Q: The target is the YCII-related domain-containing protein from Sphingobacterium, possibly just one domain of it.

Target sequence: MGKVKNANLGKEIVEHGANNASVGESYDENLAKSLGADDYGMKNYFLVVLKTGENKTTDKEFINTGFRGHMDNMGKLVKDGKLVVAGPFGKNTDQFRGIFILQNLKDMEEAKAVVDTDPAVKAGLLGYSIYPWYGSAALPMYLPYSEKISKAKP

Starting nanobody, numbered sequentially along the chain: QVQLVESGGGLVQAGGTLKLSCAASGSIDDLYSMAWYRQAPGKQRELVASIYDYGYETYADSVKGRFTISKDNAENTLYLRMNSLKPEDTAVYYCKAHEIGVGGSVDYWGQGTQVTVSS

Co-folded model of the target and the binder:
Amino acid sequence: MGKVKNANLGKEIVEHGANNASVGESYDENLAKSLGADDYGMKNYFLVVLKTGENKTTDKEFINTGFRGHMDNMGKLVKDGKLVVAGPFGKNTDQFRGIFILQNLKDMEEAKAVVDTDPAVKAGLLGYSIYPWYGSAALPMYLPYSEKISKAKP
Amino acid sequence: QVQLVESGGGLVQAGGTLKLSCAASGSIDDLYSMAWYRQAPGKQRELVASIYDYGYETYADSVKGRFTISKDNAENTLYLRMNSLKPEDTAVYYCKAHEIGVGGSVDYWGQGTQVTVSS
């Protein structure tokens, strides 16, 4: 008695070709719908490139207030389901500080509005550019695991 | 690679002040962050303060208002000024640098400097 793993799921998406019975090759329609995937397993996001802002202040309290607000705002956006990826750039000469990947936003205008709520952006400590970005609809699935693999915050 | 050497530790009475230094063997401009950690006997190493390349500073609650982190990029040196010292601040203090580069990140650690606060 053999395999059950590709019972009904794989046949609905079968393109003409060999049936691959290995784990992970069956199409999962319910998962695809829940993630908002198109026929290619993809969806649209907004990629934000965070940059050094034009406010060059050396006022430590101002800087700390802005970046504390930045950290809090990222937490809020994750909780609200809007921020999927955040991470700093490494060493570079382009003044690029980090990226966000945003989801569940209707258009560029809404994406700009979300980024403009960031206290570090409001304070001019960070600038940004935003681009539509086409990526795997499965991208947010890593989020439940990210805390489990972290001993400390960066 | 970056080598870090701490100095400035010692014995001080409660209420006193010390300034720790951490000399880096190369430029600290390119580091994502630098930090001071401390470890008391029998305890885990804990974060005391951090400073990021964009100027953001963080402090453990136990040291806020008493300790100040700073750096001098021209001298490639990280500092920790410790005011109003308490016996609970007694520990080996370590300098840490965090570099983000190709293939991931690297932490560099100093060998530590002892701070002892007598009551």
């Amino acid at each position: 008695m053999g395999k059950v793993k590709n019972a009904n799921l794989g046949k609905e998406i079968v393109e003409h070709g060999a049936n691959n019975a290995s784990v992970g090759e069956s199409y999962d329609e319910n998962l695809a719908k829940s993630l908002g995937a198109d026929d290619y397993g993809m969806k649209n996001y907004f990629l934000v490139v965070l940059k050094t802002g034009e406010n060059k202040t050396t006022d430590k309290e101002f800087i700390n207030t802005g970046f504390r607000g930045h950290m809090d705002n990222m937490g809020k956006l994750v909780k609200d389901g809007k921020l999927v990826v955040a991470g700093p750039f490494g060493k570079n000469t382009d003044q690029f500080r980090g990226i966000f990947i945003l989801q569940n936003l209707k258009d560029m205008e809404e994406a700009k509005a979300v980024v403009d709520t960031d206290p570090a952006v409001k304070a001019g400590l960070l600038g940004y550019s935003i681009y539509p970005w086409y990526g795997s609809a499965a991208l947010p699935m890593y989020l439940p695991y990210s805390e489990k693999i972290s001993k400390a915050k960066p | 690679q970056v080598q870090l050497v701490e100095s400035g530790g010692g014995l001080v009475q409660a209420g006193g002040t010390l300034k720790l230094s951490c000399a880096a063997s190369g430029s600290i401009d390119d580091l994502y962050s630098m930090a001071w950690y401390r470890q008391a006997p029998g305890k885990q190493r804990e974060l005391v303060a951090s400073i990021y390349d964009y100027g953001y500073e963080t402090y453990a609650d136990s040291v806020k208002g008493r300790f100040t982190i700073s750096k001098d990029n021209a001298e490639n040196t990280l500092y920790l000024r410790m005011n109003s010292l308490k016996p609970e601040d007694t520990a080996v203090y370590y300098c840490k640098a965090h570099e983000i580069g190709v293939g991931g990140s690297v932490d560099y650690w100093g060998q530590g400097t002892q701070v002892t606060v007598s009551s």

A: None of these binders has been made or tested, so all structures and binding effects are predictions.

Q: Is the interaction with the target likely to be reinforced by D30F/Y54R?

A: No, it is likely undermined severely. The binder's D30, in CDR1, forms a salt bridge with target K91, while Y54, in CDR2, packs against target F67. Phenylalanine cannot pair with a charge, and arginine puts one beside a hydrophobic ring. The variant has no reliable pose, and either edit could be responsible.

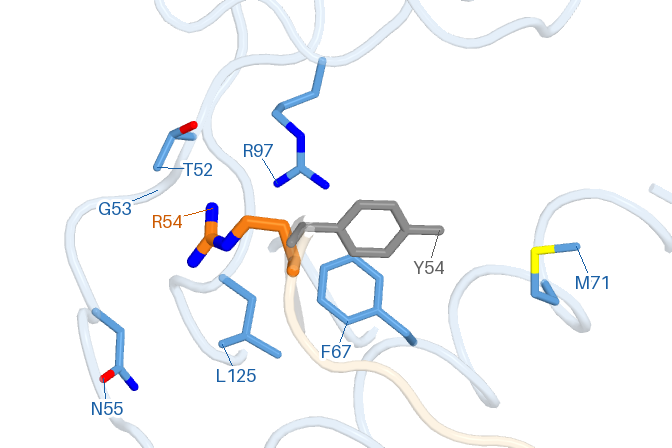
Y54R near target F67, M71 and R97, with the old side chain gray, the new one orange and target residues blue. Here and below, any dashes link polar atoms that lie close in one sampled model; the discussion ignores those that don't recur across predictions.

Q: Assess whether the Y32F/Y52S variant is likely to gain or lose affinity.

A: It is likely to lose a great deal. The binder's Y32, in CDR1, rests on P88 in a target strand, and Y52, in CDR2, hydrogen-bonds to the backbone of the target's terminal P154. F32 keeps its ring, but serine is probably too short to make that bond. No convincing complex emerges to separate the effects.

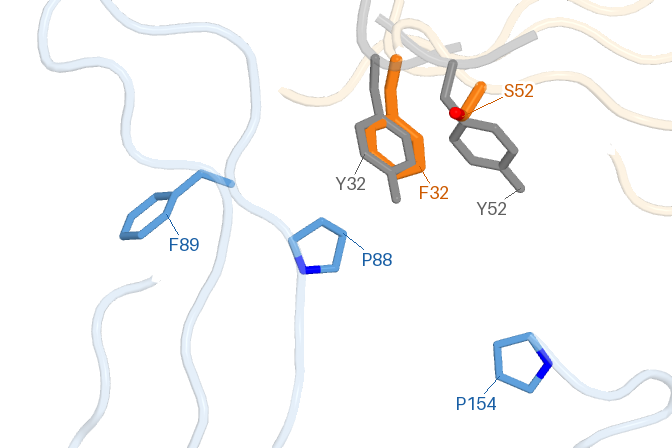
Y32F/Y52S with target P88, F89 and P154.

Q: Tell me whether Y56H affects how the binder binds.

A: It seems to: predicted binding weakens sharply. Y56, in CDR2, lies against N64, F67, R68 and M71 on a target helix. Histidine is smaller and more polar, and presumably covers this partly hydrophobic patch poorly. This edit alone leaves the pose uncertain.

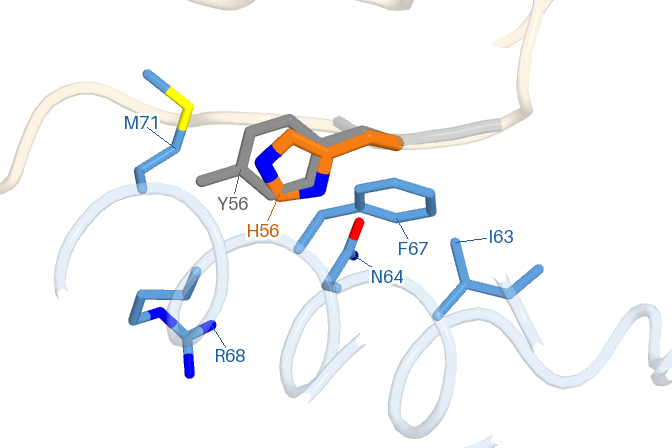
Y56H with target N64, F67, R68 and M71.

Q: Is E57G likely to reinforce the interaction?

A: No, it likely undermines it badly. The binder's E57 forms a salt bridge with K60 and a backbone hydrogen bond to N64 on that same helix. Glycine offers no side-chain contact and may loosen CDR2, which could explain why the variant finds no dependable pose.

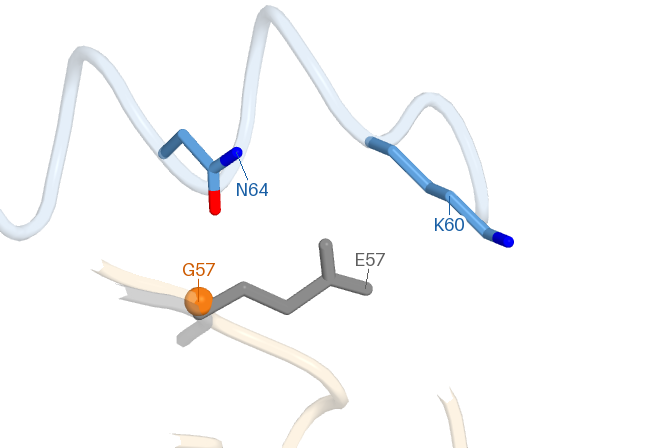
E57G with target K60 and N64.

Q: Is the I100L variant likely to gain or lose affinity?

A: Likely neither; affinity probably holds. I100, in CDR3, packs against G90 in a target loop. Leucine, equally large and hydrophobic, keeps that contact and also reaches P88, without evident benefit. The starting design remains the parent sequence.

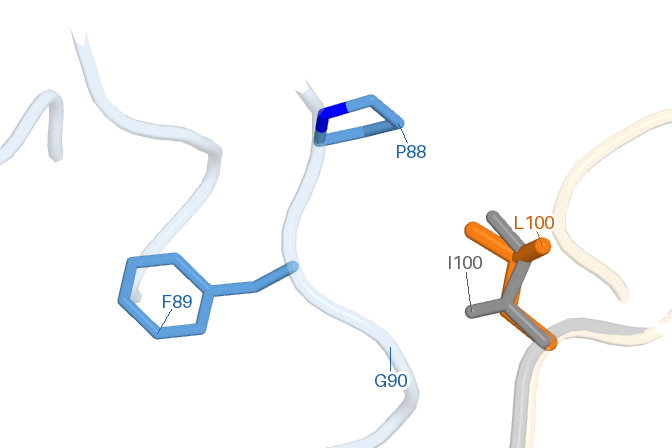
I100L with target P88, F89 and G90.

Q: Does Y52F/I100M affect binding?

A: It seems to: modelled binding is far weaker. Phenylalanine lacks the hydroxyl that presumably links binder Y52 to target P154, and methionine puts a more flexible chain where I100 meets target G90. The lost hydrogen bond is a plausible cause, but with two edits and no trustworthy pose, that is only an inference.

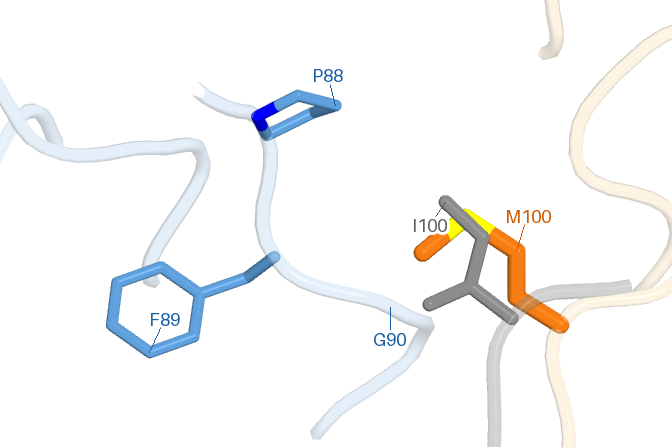
I100M with target P88, F89 and G90.

Q: Is the interaction likely to be reinforced by Y32V/Y56T?

A: No, it is likely much weakened. Two binder rings, one on target P88 and one on the helix around F67, give way to short, branched side chains that probably cannot span those gaps. The variant cannot be placed reliably.

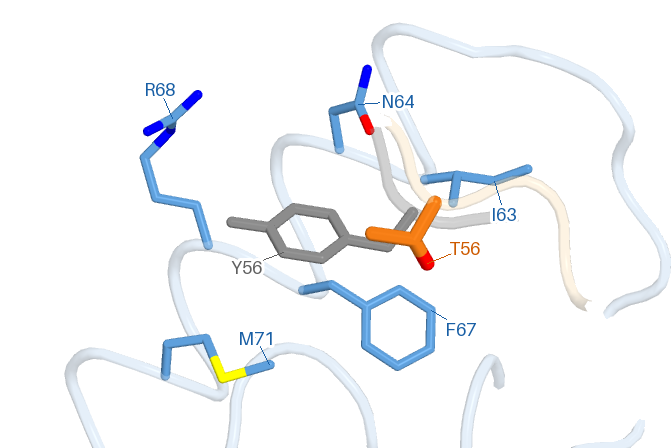
Y56T, laid onto the earlier design's pose, with target N64, F67, R68 and M71.

Q: Assess whether D30A/G55S is likely to gain or lose affinity.

A: It is likely to lose heavily. Alanine cannot keep the binder's salt bridge to target K91. G55, in CDR2, only grazes target I63 and N64, so serine might crowd the helix or strain the loop. The pose becomes too uncertain to tell which matters.

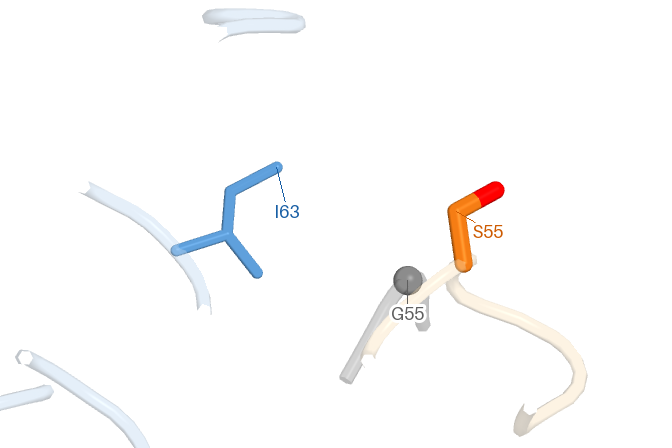
G55S, laid onto the earlier design's pose, with target I63.

Q: Tell me whether H98F affects binding.

A: It seems to: predicted binding improves. H98, in CDR3, has no lasting contact with the target, whereas F98 packs against P154, and binder I100 now reaches target P88 too. A nonpolar aromatic face suits a proline ring, which probably explains the gain. H98F enters the parent sequence.

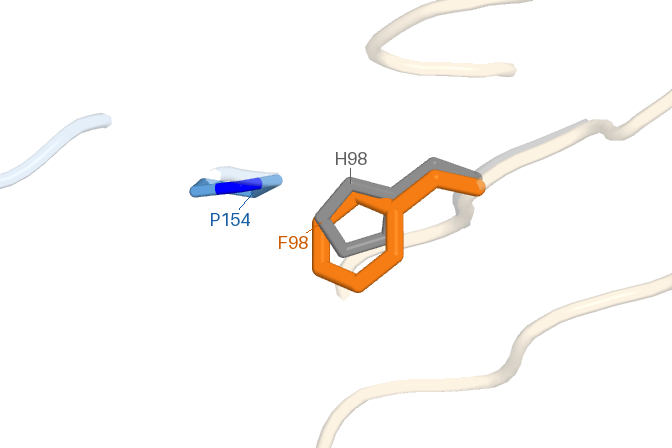
H98F with target P154.

Q: Is T58I likely to reinforce the interaction?

A: No, it likely leaves it as is. Neither threonine nor isoleucine at this CDR2 position touches the target consistently, so the added hydrophobic surface has no apparent partner. The parent sequence keeps T58.

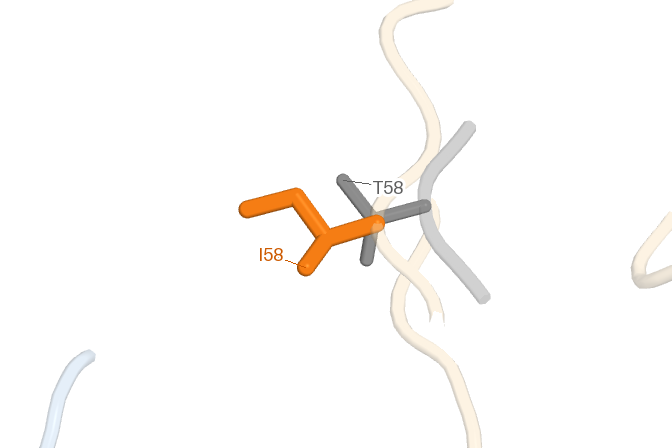
T58I, with no target residue close enough to be drawn.

Q: Is the E57W/V106L variant likely to gain or lose affinity?

A: It is likely to gain. Binder position 57 gives up its salt bridge, but tryptophan lies along target K60, E61 and N64 and keeps the backbone hydrogen bond to N64. Broad packing may therefore substitute for the charge pair. Position 106, in CDR3, makes no sustained contact as valine or leucine, though an indirect contribution is possible. Both edits join the parent sequence.

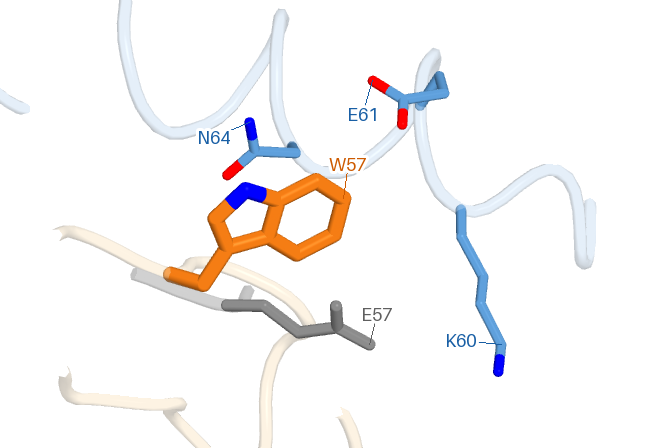
E57W with target K60, E61 and N64.

Q: Does Y52F/I100V affect how the binder binds?

A: It seems to: computed binding weakens greatly. F52 loses the hydrogen bond to target P154 and only brushes that residue. In the parent sequence I100 covers target P88, F89 and G90, while the shorter valine reaches only G90. Both losses probably count, in unknown proportion.

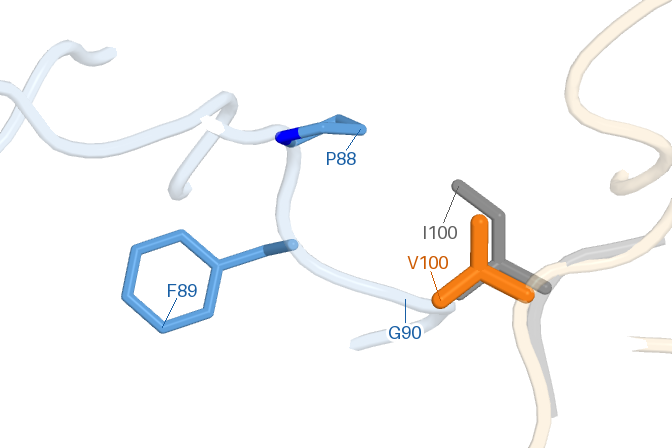
I100V with target P88, F89 and G90.

Q: Is the interaction likely to be reinforced by Y54L/Y56S?

A: No, it is likely undermined severely. The binder's Y54 meets target F67, and Y56 now covers F67, R68 and M71. Leucine is hydrophobic but has no flat face, and serine is tiny. Stripping both rings from this patch may be why no credible pose remains.

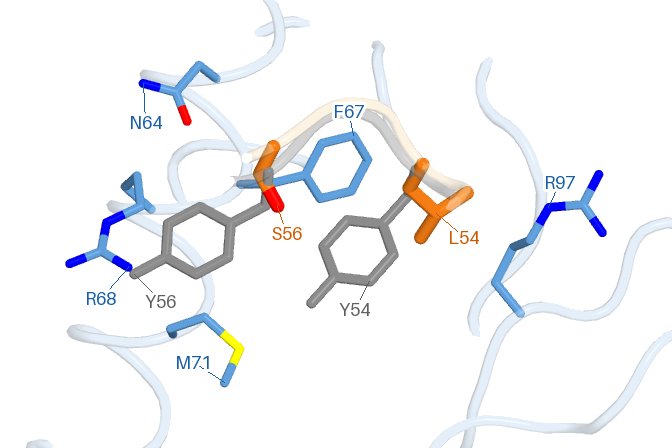
Y54L/Y56S with target F67, R68 and M71.

Q: Assess whether Y54I/G55L is likely to gain or lose affinity.

A: It is likely to lose a lot. Isoleucine replaces the binder's ring against target F67, and leucine adds bulk where glycine skims target I63 and N64. Poorer packing or crowding could each be the cause, since the complex is no longer well defined.

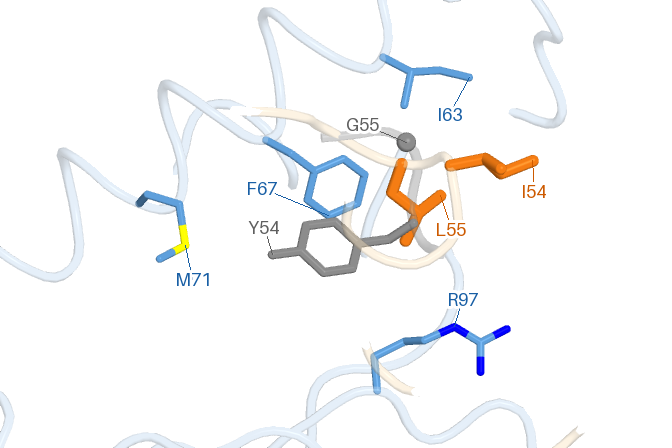
Y54I/G55L with target I63, F67 and M71.

Q: Tell me whether Y54H/Y56R affects binding.

A: It seems to: predicted binding falls steeply. Both tyrosines facing target F67 become more polar residues, and the new arginine may also be repelled by target R68. With no settled pose, these explanations are tentative.

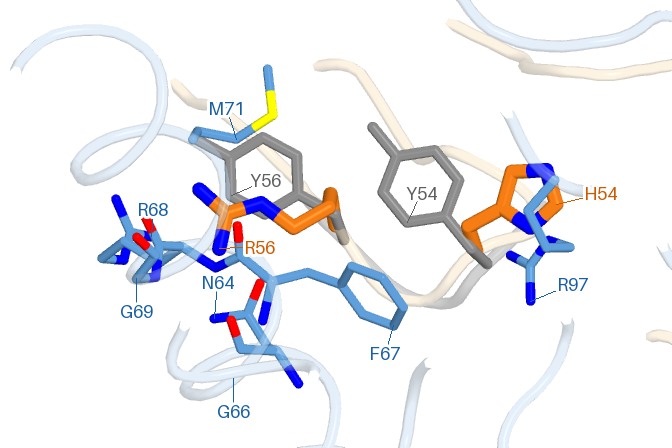
Y54H/Y56R, laid onto the earlier design's pose, with target F67, R68 and M71.

Q: Is Y54F/S105G likely to reinforce the interaction?

A: Yes, it is likely reinforced. F54 packs against target F67 just as tyrosine does, so the hydroxyl appears dispensable here. Position 105, in CDR3, has no persistent target contact before or after. The contacts do not explain the gain, and neither edit can take sole credit. Both enter the parent sequence.

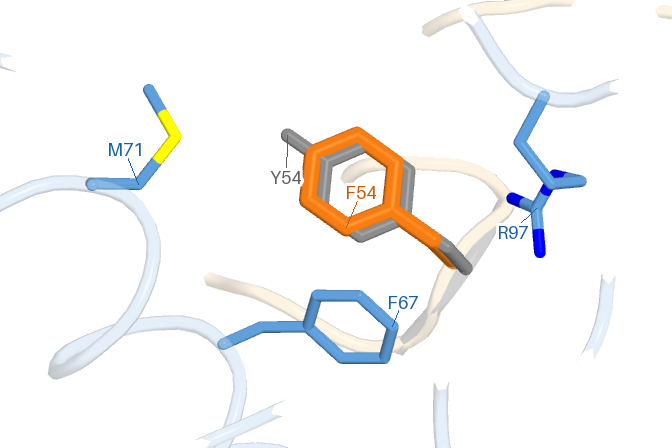
Y54F with target F67, M71 and R97.

Q: Is the Y52W/F98H variant likely to gain or lose affinity?

A: It is likely to lose a great deal, and no reliable pose is found. Both edits disturb the grip on target P154: tryptophan lacks the hydroxyl of Y52, and histidine undoes the packing of F98. Because the starting design holds its pose with H98, the tryptophan probably contributes.

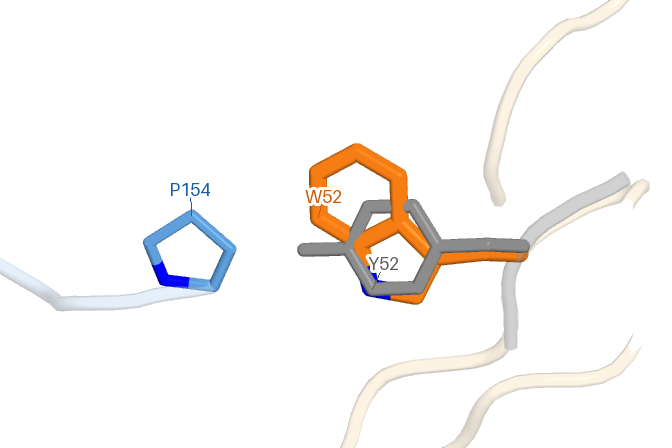
Y52W with target P154.

Q: Which design is best overall?

A: The one carrying Y54F/E57W/H98F/S105G/V106L. It is predicted to bind far better than the start, and its modelled interface is well defined.

Final sequence: QVQLVESGGGLVQAGGTLKLSCAASGSIDDLYSMAWYRQAPGKQRELVASIYDFGYWTYADSVKGRFTISKDNAENTLYLRMNSLKPEDTAVYYCKAFEIGVGGGLDYWGQGTQVTVSS

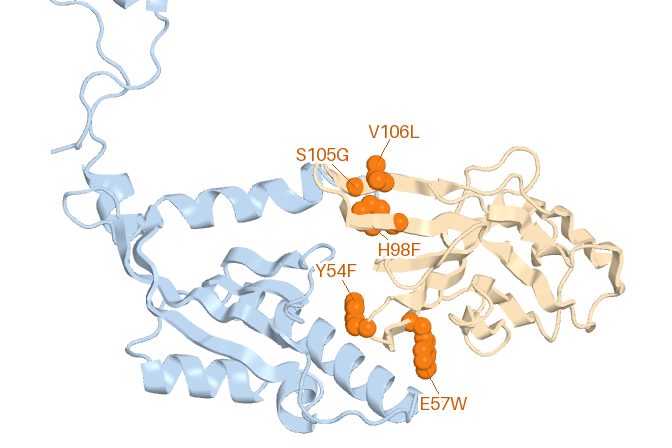
The final complex, with the target pale blue, the binder pale orange and the side chains that differ from the start as orange spheres.

Q: What does this target want from a binder?

A: Along the target helix, the predictions favor large aromatic side chains from CDR2: F54 against F67, Y56 across F67, R68 and M71, and W57 along K60, E61 and N64, with its backbone hydrogen bond to N64.

Around target P88 and P154, they favor the binder's Y32 touching both prolines, Y52 hydrogen-bonding to the P154 backbone and F98 packing on P154. Binder position 100 suits isoleucine against target P88 and G90, with leucine about equal in the starting design. The binder's acidic D30 complements target K91.

The clearest edits to avoid are histidine at binder position 56 and glycine at 57, each predicted to be very costly alone. Replacing D30, Y32, Y52 or G55, putting anything but phenylalanine or tyrosine at 54, or using valine or methionine at 100 also looks risky, although that evidence comes only from paired edits.